User: Which surface of this thioredoxin family protein, from an unclassified Microbacteriaceae bacterium, does the nanobody cover?

Target sequence: MIKLLHIHDCASWQQAQQNLEEALAALGVTEGFETVLMTTGSQSLAEDFGGSPTITRDGIDIFGHSDPIEDLACRIYFTPEGLRGSPSTDMILQALEKRPHQ

Starting nanobody: DVQLVESGGGLVQAGGSLRVSCAASGRISDIYVVGWFRQAPGKEREFVAAISWLYPTAYYADSVKGRFTISRDSAKNTVYLQMNSLKPEDTAVYYCAASLANGVLRSTRPRAYDYWGQGTQVTVSS

Modelled complex:
Amino acid sequence: MIKLLHIHDCASWQQAQQNLEEALAALGVTEGFETVLMTTGSQSLAEDFGGSPTITRDGIDIFGHSDPIEDLACRIYFTPEGLRGSPSTDMILQALEKRPHQ
Amino acid sequence: DVQLVESGGGLVQAGGSLRVSCAASGRISDIYVVGWFRQAPGKEREFVAAISWLYPTAYYADSVKGRFTISRDSAKNTVYLQMNSLKPEDTAVYYCAASLANGVLRSTRPRAYDYWGQGTQVTVSS
């Protein structure tokens, strides 16, 4: 189960949604993903939210899991293109290819 | 487990330069970010700089921007902090740390780091 977590105040989730769609298509995944609006800190902790946008697979942030830092805030990613408000398609593709099984 | 070992600390006069190194070993494939922090006596540990383990993209604290450069050598699994134009207020124990999560805001907070080195002393005399 893949989720795209976001908050109202951060517009970059729309670019993340497009990039996630492209990555899933490249993997041949026909299963969709759920978009989830985050409104509370307890929801943020329950969903493994790392700032907007966050992409989780089976409840775990695909760009790493660490102790929660609970703010409902925009996220800035380290990317090959510099600091960006959303992960690139290639980043998402590579993160989703990291699986427990091959 | 990830192991981090700092080296290269020492005594330097104000205006001088020093490079510290952080060598990573173990399960390094899980690292997303390596950061440098510093702690002066009687102060809290403060963020200095962070770099992506996967990409050559970095972020700096305002107090060191333009003077310090963080870099990595992926062949050696080592991150460097080049410190130029050193000032007495740069005196501290410098710690490297590794985070298993991608995010700039996260990378400025010690709690976001899962593994820490033991530190290396940098002393800047006037």
């Amino acid at each position: 189960m893949i989720k795209l977590l976001h908050i109202h105040d951060c517009a970059s989730w729309q670019q993340a949604q497009q990039n996630l769609e492209e990555a899933l298509a490249a993997l041949g995944v026909t299963e969709g993903f759920e978009t989830v609006l985050m409104t509370t800190g307890s929801q943020s902790l329950a969903e493994d939210f790392g700032g907007s946008p966050t992409i989780t697979r089976d409840g775990i942030d695909i760009f790493g899991h660490s102790d929660p830092i609970e703010d409902l805030a925009c996220r800035i990613y380290f990317t090959p293109e510099g600091l960006r408000g959303s992960p690139s398609t290639d980043m998402i593709l590579q993160a989703l290819e990291k699986r427990p099984h091959q | 487990d990830v192991q981090l070992v700092e080296s290269g600390g020492g005594l330097v006069q104000a205006g001088g330069s020093l490079r510290v190194s952080c060598a990573a070993s173990g399960r390094i494939s899980d690292i997303y970010v390596v950061g440098w922090f510093r702690q002066a006596p009687g102060k809290e540990r403060e963020f200095v700089a962070a770099i992506s383990w996967l990409y050559p993209t970095a972020y700096y604290a305002d107090s060191v921007k333009g003077r310090f450069t963080i870099s990595r050598d992926s062949a050696k699994n080592t991150v460097y902090l080049q410190m130029n134009s050193l000032k007495p207020e740069d005196t501290a124990v410098y710690y490297c740390a590794a985070s298993l999560a991608n995010g700039v805001l996260r990378s400025t907070r010690p709690r976001a780091y899962d593994y820490w080195g033991q530190g290396t002393q940098v002393t800047v005399s006037s």

Advisor: Mostly the target's loops from Ile62 to Leu83, which offer exposed backbone and hydrophobic side chains such as Phe63, Ile76 and Phe78, plus Met91 on a helix. All structures and binding effects here are computed, not measured. Numbering is sequential along each chain, rather than by an antibody scheme. Replaced residues are always the binder's, and those they touch are the target's. Each design is compared with the template, the best design so far.

User: What about valine in place of Tyr32 and arginine in place of Tyr55? Tyr32, in CDR1, rests on Phe63 and Gly64; Tyr55, in CDR2, covers Phe78, Thr79, Pro80 and Met91.

Advisor: The predicted effect is strongly negative, and no reliable binding pose emerges. Valine is short and arginine charged, so perhaps neither can stand in for a ring on these largely nonpolar patches.

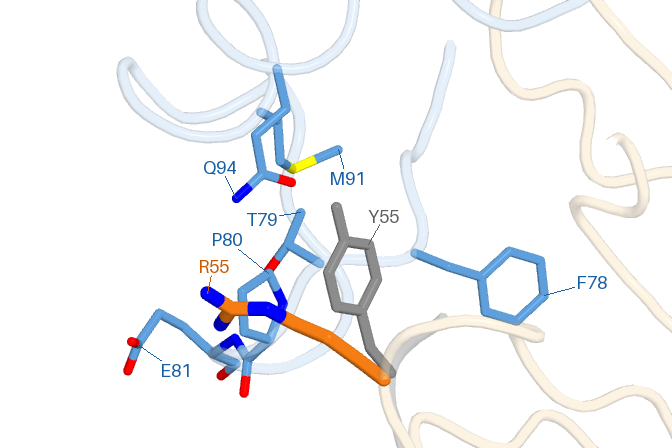
Arginine in place of Tyr55, overlaid on the template's pose near Phe78, Pro80 and Met91, with the old side chain gray, the new orange and target residues blue. These views use one predicted model apiece and draw its polar contacts as dashes; only those that persist from model to model count as bonds in the text.

User: And lysine in place of Leu100 with valine in place of Ala101, in CDR3? Leu100 grazes Phe63, Gly64 and His65, and Ala101 sits on Gly64.

Advisor: This pair is expected to enhance affinity. Val101 reaches His65 as well as Gly64, and Lys100 brushes Ser66, though binder Ala112 loses its backbone hydrogen bond to Ser66. Valine may fill the space better, while lysine suits an exposed position; their shares cannot be separated. This design becomes the template.

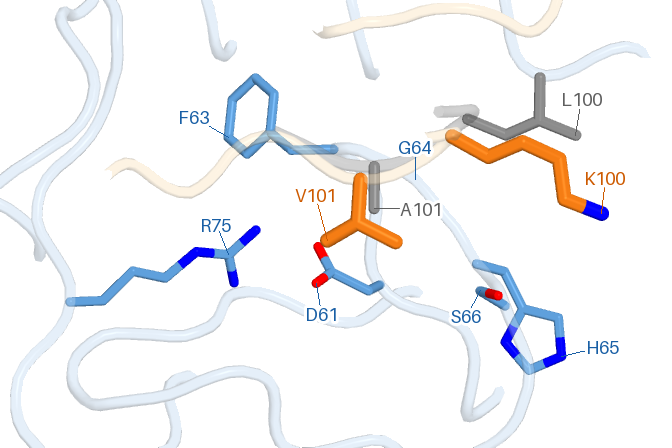
Lysine in place of Leu100 and valine in place of Ala101, beside Gly64, His65 and Ser66.

User: What of glycine in place of Val104 and isoleucine in place of Arg106? Val104 makes a backbone-to-backbone hydrogen bond with Ile76 and nestles against Ile76, Tyr77, Phe78 and Leu83. Arg106 lies on Ile69.

Advisor: A large drop in affinity is expected, with no dependable pose. Glycine probably leaves the hydrophobic cluster uncovered and loosens CDR3.

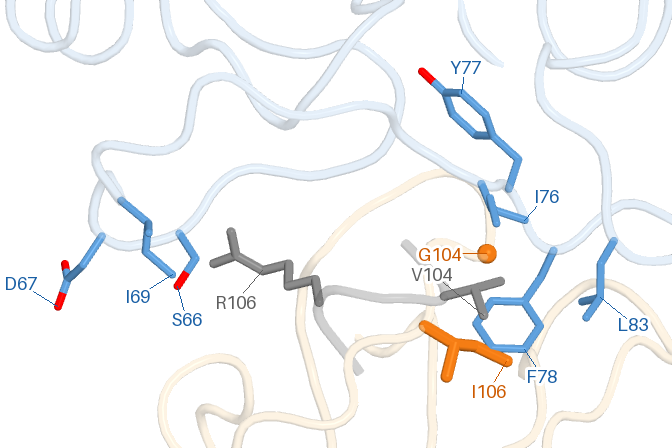
Glycine in place of Val104 and isoleucine in place of Arg106, overlaid on the template's pose near Ile69, Ile76 and Phe78.

User: Take serine in place of Tyr32, glycine in place of Ser52 and isoleucine in place of Val101. The old residues meet Phe63 and Gly64, Phe78, and Gly64 and His65, respectively.

Advisor: The predicted effect is negative. Ile101 extends to Ser66, but Ser32 only skims Phe63 and Gly52 hardly reaches Phe78. Binder Thr57 and Ser107 also leave Phe78. The thinner cover on these aromatic rings likely outweighs any gain.

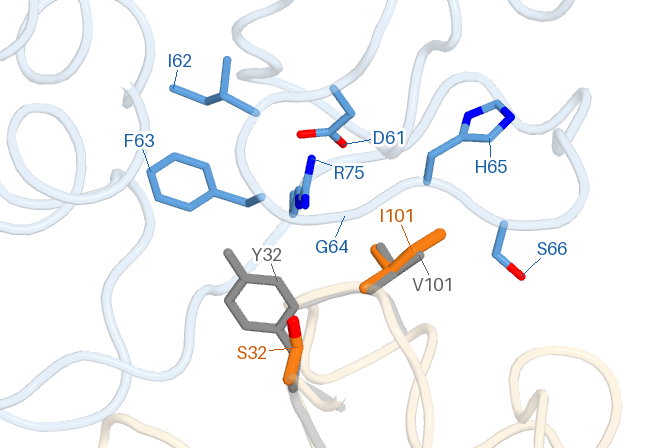
Isoleucine in place of Val101 and serine in place of Tyr32, near Phe63, Gly64 and Ser66.

User: Suppose glutamine in place of Lys100, glycine in place of Val104 and leucine in place of Ser107? Lys100 lightly touches Phe63 through Ser66, Val104 sits in the Ile76 cluster, and Ser107 meets Phe78.

Advisor: These are expected to reduce affinity sharply. Gly104 keeps the backbone bond but none of the packing, and binder Asn102 slips off Tyr77 and Phe78. Leu107 adds contact with Ile76, and binder Arg106 trades Ile69 for a salt bridge with Asp71, but these apparently cannot compensate.

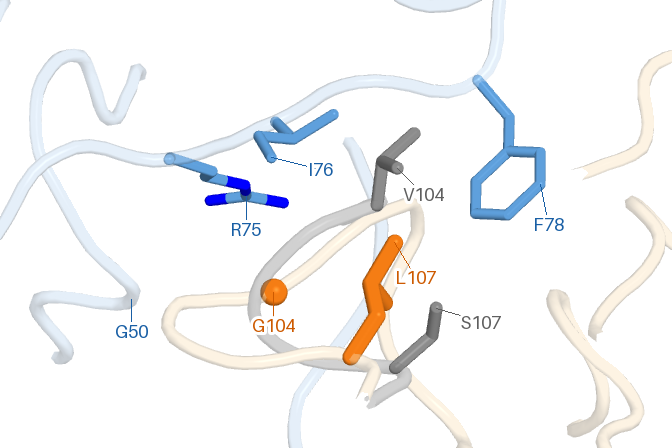
Glycine in place of Val104 and leucine in place of Ser107 near Ile76 and Phe78, with the template overlaid on the new pose.

User: How about aspartate in place of Ser52, which lies against Phe78, and leucine in place of Gly103, which grazes Ile76 and Phe78?

Advisor: The predicted effect is severely negative, and the nanobody finds no convincing placement. A carboxylate suits an aromatic face poorly, and leucine may crowd or strain CDR3.

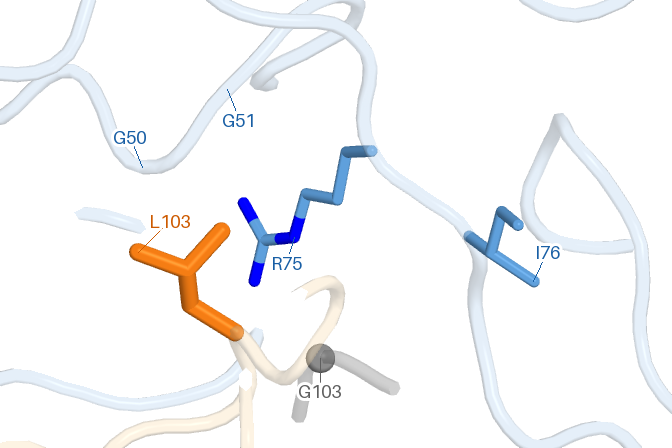
Leucine in place of Gly103, overlaid on the template's pose near Arg75 and Ile76.

User: What happens with leucine in place of Tyr55 and valine in place of Ser107? Both old residues touch Phe78, and Tyr55 also covers Thr79, Pro80 and Met91.

Advisor: Affinity is expected to fall a long way. Val107 stays on Phe78, but Leu55 retains only Thr79 and Pro80. Binder Tyr32 loses Gly64, and binder Asp114 its hydrogen bond to Ser66. Leucine seems too short to span the tyrosine's patch.

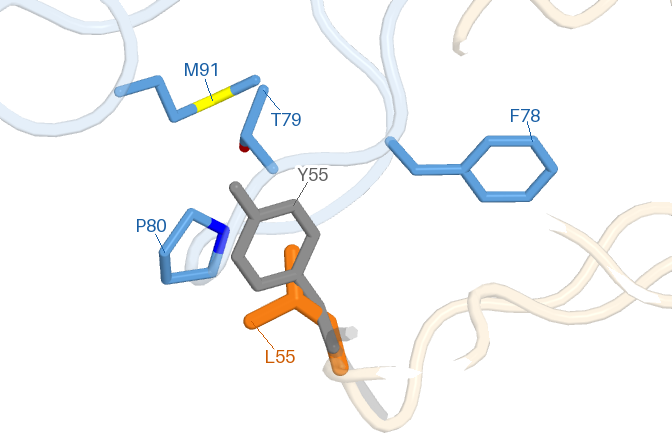
Leucine in place of Tyr55, beside Phe78, Thr79, Pro80 and Met91.

User: Consider arginine in place of Tyr32, lysine in place of Ala50 and histidine in place of Tyr55. The tyrosines cover the Phe63 and Pro80 patches, while Ala50 just reaches Phe78.

Advisor: The predicted effect is strongly negative, with no trustworthy pose. All three bring polar or charged groups toward nonpolar surface, a plausible cause.

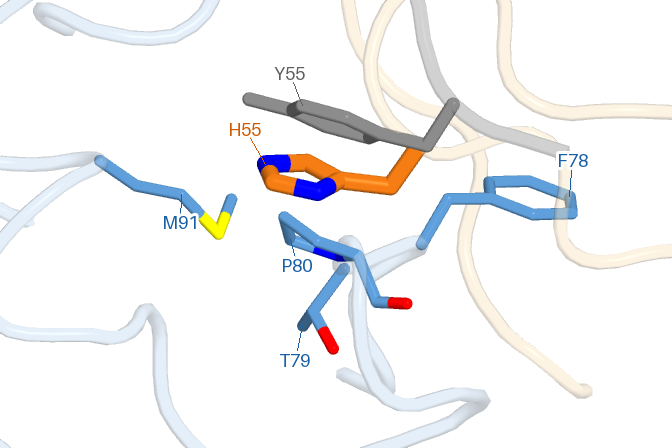
Histidine in place of Tyr55, overlaid on the template's pose near Phe78, Pro80 and Met91.

User: And glycine in place of Lys100 with asparagine in place of Asp114? Lys100 skims Phe63 through Ser66, and Asp114 hydrogen-bonds to Ser66.

Advisor: They are expected to reduce affinity greatly. Gly100 no longer reaches His65 or Ser66, Asn114 holds no stable contact, and binder Ser107 leaves Phe78. The neutral amide is probably a weaker partner for the serine, and glycine may make the loop floppier.

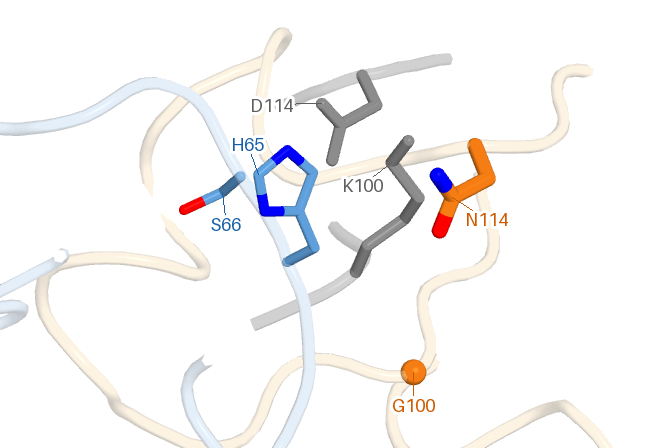
Glycine in place of Lys100 and asparagine in place of Asp114, near His65 and Ser66.

User: What about proline in place of Ser52, again with leucine in place of Gly103? Ser52 rests on Phe78, and Gly103 brushes it and Ile76.

Advisor: The predicted effect is very negative, and the pose is unresolved. The recurring leucine is a suspect, though proline could itself distort CDR2.

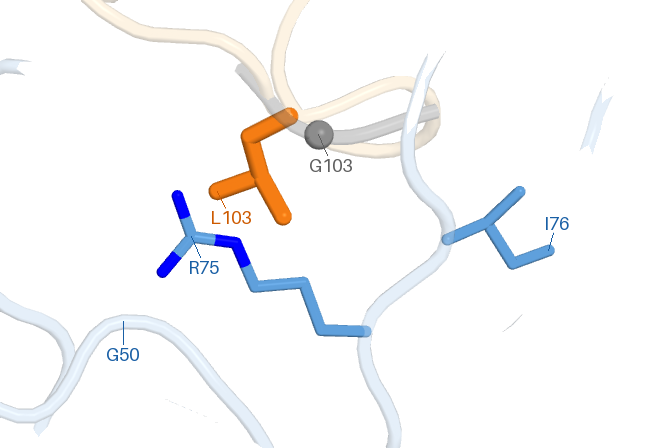
Leucine in place of Gly103, near Arg75 and Ile76.

User: Then glycine in place of Ser52, on Phe78, and lysine in place of Asn102? Asn102 hydrogen-bonds through its backbone to Arg75 and the backbone of Phe63, bonds to the backbone of Phe78, and packs against Tyr77 and Phe78.

Advisor: Expect a steep loss of affinity, with no credible pose. An earlier design with Gly52 still docks, which points toward Lys102. A long, charged chain is unlikely to reproduce the amide's bonding.

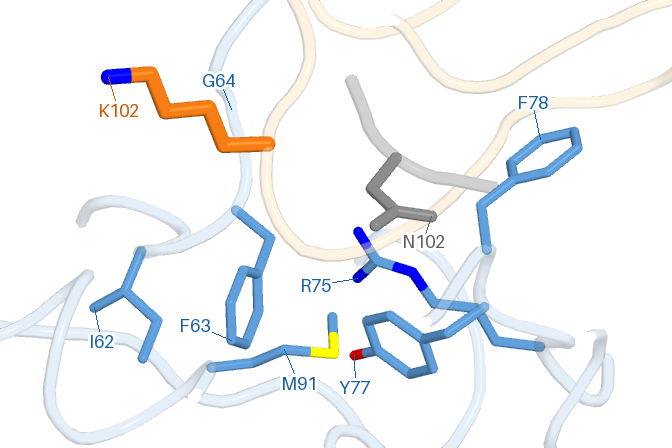
Lysine in place of Asn102, overlaid on the template's pose near Phe63, Arg75 and Phe78.

User: How do phenylalanine in place of Tyr55 and isoleucine in place of Val104 fare? Tyr55 spans Phe78 through Pro80 and Met91; Val104 touches Ile76 through Phe78 and Leu83.

Advisor: They are expected to reduce affinity. Phe55 loses Met91, and Ile104, although larger, loses Tyr77 and Leu83. Binder Leu105 gains Ile69 and Asp71, but binder Asn102 stops packing on Tyr77 and Phe78. The hydroxyl may supply useful reach, and extra bulk may unseat CDR3.

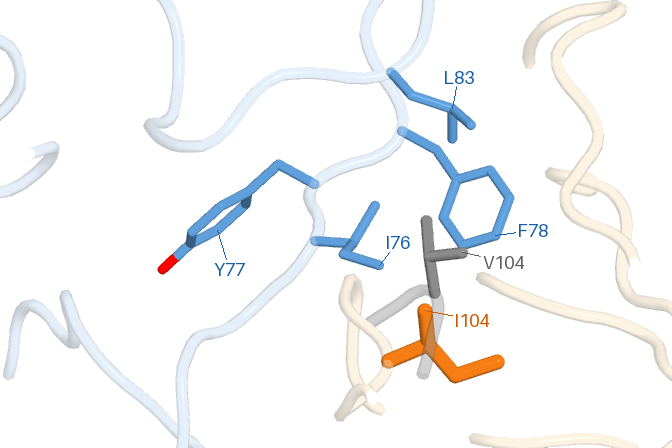
Isoleucine in place of Val104, beside Ile76, Tyr77, Phe78 and Leu83.

User: What of phenylalanine in place of Tyr59, which rests on Leu83, and glycine in place of Arg106, which rests on Ile69?

Advisor: The predicted effect is heavily negative. Phe59 keeps Leu83 and adds Phe78, whereas Gly106 has no lasting contact. Losing the arginine's packing, and gaining loop flexibility, is the likelier explanation.

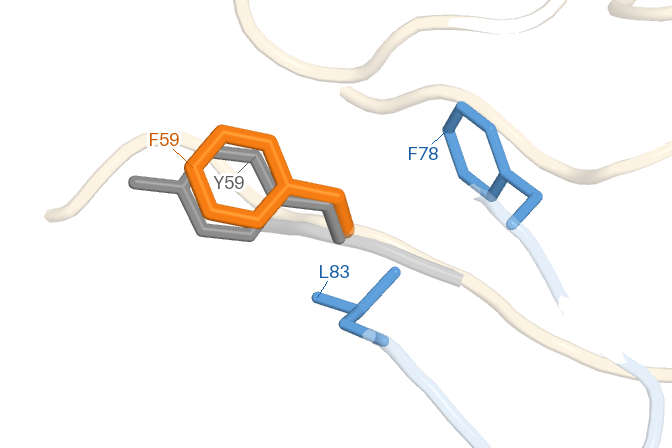
Phenylalanine in place of Tyr59, near Phe78 and Leu83.

User: And tyrosine in place of Val101, now on Gly64 and His65, with glycine in place of Val104, now in the Ile76 cluster?

Advisor: The pair is expected to reduce affinity substantially. Tyr101 gains no new partner, and Gly104 loses both the backbone bond and close packing. Binder Tyr32 comes off Phe63 and Gly64, and binder Tyr55 off Met91. The large ring may displace its neighbors while glycine weakens the grip.

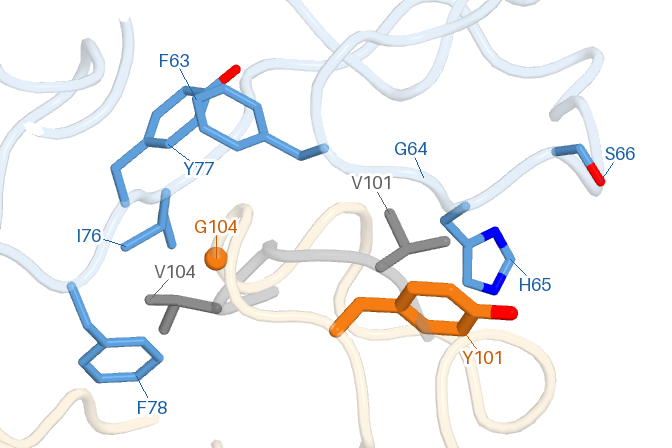
Tyrosine in place of Val101 and glycine in place of Val104, near Gly64, His65, Ile76 and Phe78.

User: Take aspartate in place of Lys100, serine in place of Asn102 and glycine in place of Val104. Lys100 skims the Phe63 loop, Asn102 bonds to Phe63, Arg75 and Phe78, and Val104 bonds to and packs against Ile76.

Advisor: The predicted effect is strongly negative, and no pose stands out. Shortening two central side chains probably strips away both hydrogen bonding and packing.

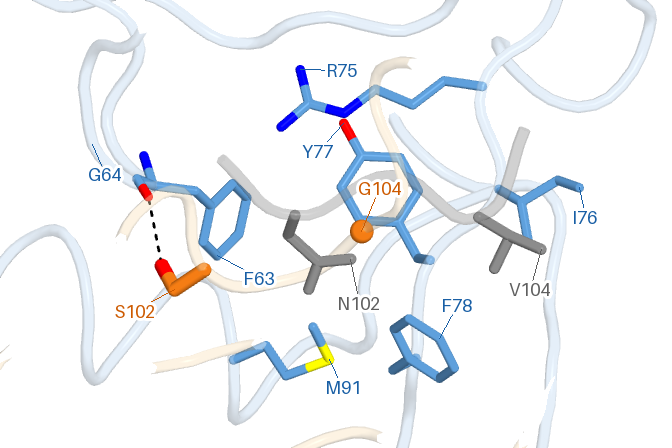
Serine in place of Asn102 and glycine in place of Val104, overlaid on the template's pose near Arg75, Ile76 and Phe78.

User: What about valine in place of Tyr55, phenylalanine in place of Ala58 and tryptophan in place of Asn102? Tyr55 covers the Pro80 patch, Ala58 grazes Phe78 and Leu83, and Asn102 bridges Phe63, Arg75 and Phe78.

Advisor: Much lower affinity is expected, with no settled placement. Tryptophan is probably too bulky for the asparagine's niche, and valine too small for the tyrosine's.

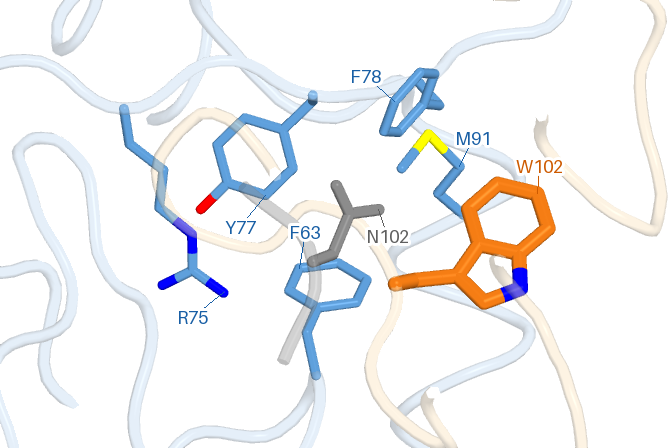
Tryptophan in place of Asn102, near Phe63, Arg75, Tyr77 and Phe78.

User: Suppose alanine in place of Ser52, aspartate in place of Tyr55 and threonine in place of Leu105? Ser52 meets Phe78, Tyr55 the Pro80 patch, and Leu105 Ile76.

Advisor: The predicted effect is large and negative, and the nanobody docks differently. Ala52 touches Leu83, Thr105 bonds to Arg75 and packs on it and Tyr77, and Asp55 makes no persistent contact. Exchanging a ring for a charge may release CDR2 from its site.

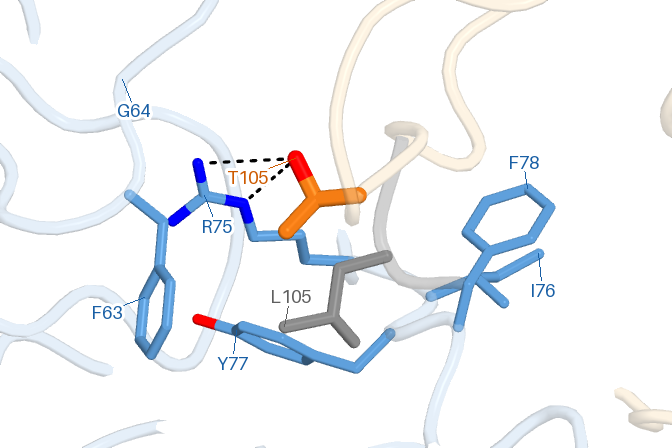
Threonine in place of Leu105 near Arg75 and Tyr77, with the template overlaid on the new pose.

User: And threonine in place of Tyr32, isoleucine in place of Val101 and asparagine in place of Asp114? Tyr32 covers Phe63 and Gly64, Val101 covers Gly64 and His65, and Asp114 bonds to Ser66.

Advisor: These are expected to reduce affinity considerably. Ile101 swaps His65 for Ser66, while Thr32 and Asn114 both disengage. That likely leaves this edge of the site poorly held.

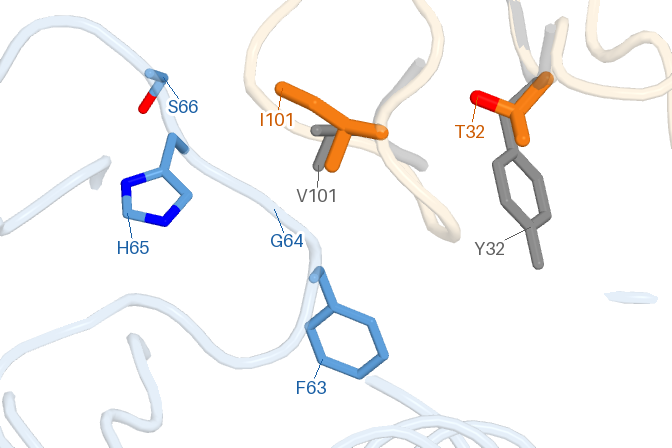
Isoleucine in place of Val101 and threonine in place of Tyr32 near Phe63 through Ser66, with the template overlaid on the new pose.

User: How about lysine in place of Tyr59, alanine in place of Val104 and arginine in place of Leu105? Tyr59 rests on Leu83, Val104 sits in the Ile76 cluster, and Leu105 touches Ile76.

Advisor: The predicted effect is positive. Ala104 keeps the backbone bond and packs on Ile76, Phe78 and Leu83, so a methyl group seems sufficient where glycine is not. Arg105 stays on Ile76 and adds a hydrogen bond to the backbone of Cys74, while Lys59 only brushes Phe78 and Leu83. Binder Asn102 stops packing on Phe78, and binder Arg109 loses its salt bridge with Asp71. The new bond may outweigh those losses, though no substitution is isolated. All three carry forward.

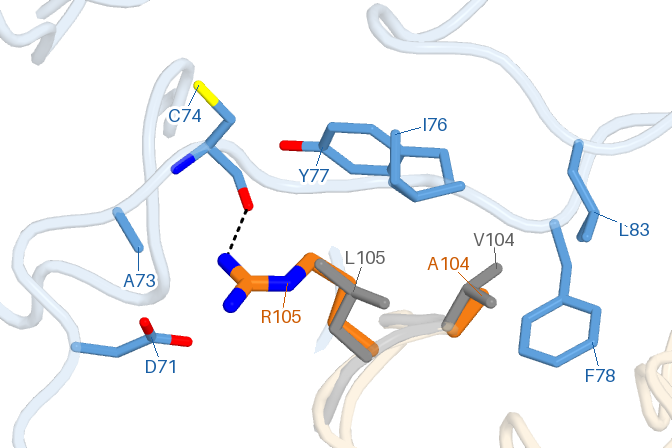
Alanine in place of Val104 and arginine in place of Leu105, near Cys74, Ile76, Phe78 and Leu83.

User: Which design is best overall?

Advisor: That one, with Lys59, Lys100, Val101, Ala104 and Arg105. Its interface is confidently modelled, and its predicted affinity is far above the starting nanobody's.

Final sequence: DVQLVESGGGLVQAGGSLRVSCAASGRISDIYVVGWFRQAPGKEREFVAAISWLYPTAKYADSVKGRFTISRDSAKNTVYLQMNSLKPEDTAVYYCAASKVNGARRSTRPRAYDYWGQGTQVTVSS

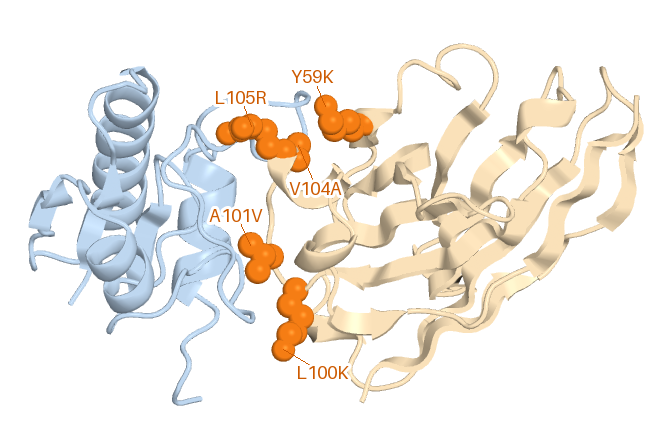
The final complex, target pale blue and binder pale orange, with side chains that differ from the start as orange spheres.

User: What does this target want from a binder?

Advisor: The predictions favor enclosing the target's Phe78 while hydrogen-bonding to the backbone around it. On the binder, that means Val33, Ser52, Thr57 and Ser107 against that ring, with tyrosines at 32 and 55 covering the Phe63 and Pro80 patches. In CDR3, they favor valine at 101, asparagine at 102, glycine at 103 and a small hydrophobic side chain at 104, whose backbone pairs with the target's Ile76. Around the rim, they favor Arg105 reaching Cys74, Arg106 on Ile69 and Asp114 bonding to Ser66, with lysines accommodated at 59 and 100.

They disfavor replacing either tyrosine, putting glycine at 100, 104 or 106, adding bulk at 102 or 103, and placing charge against Phe78. Because substitutions always come in groups, these preferences are inferred from patterns across designs.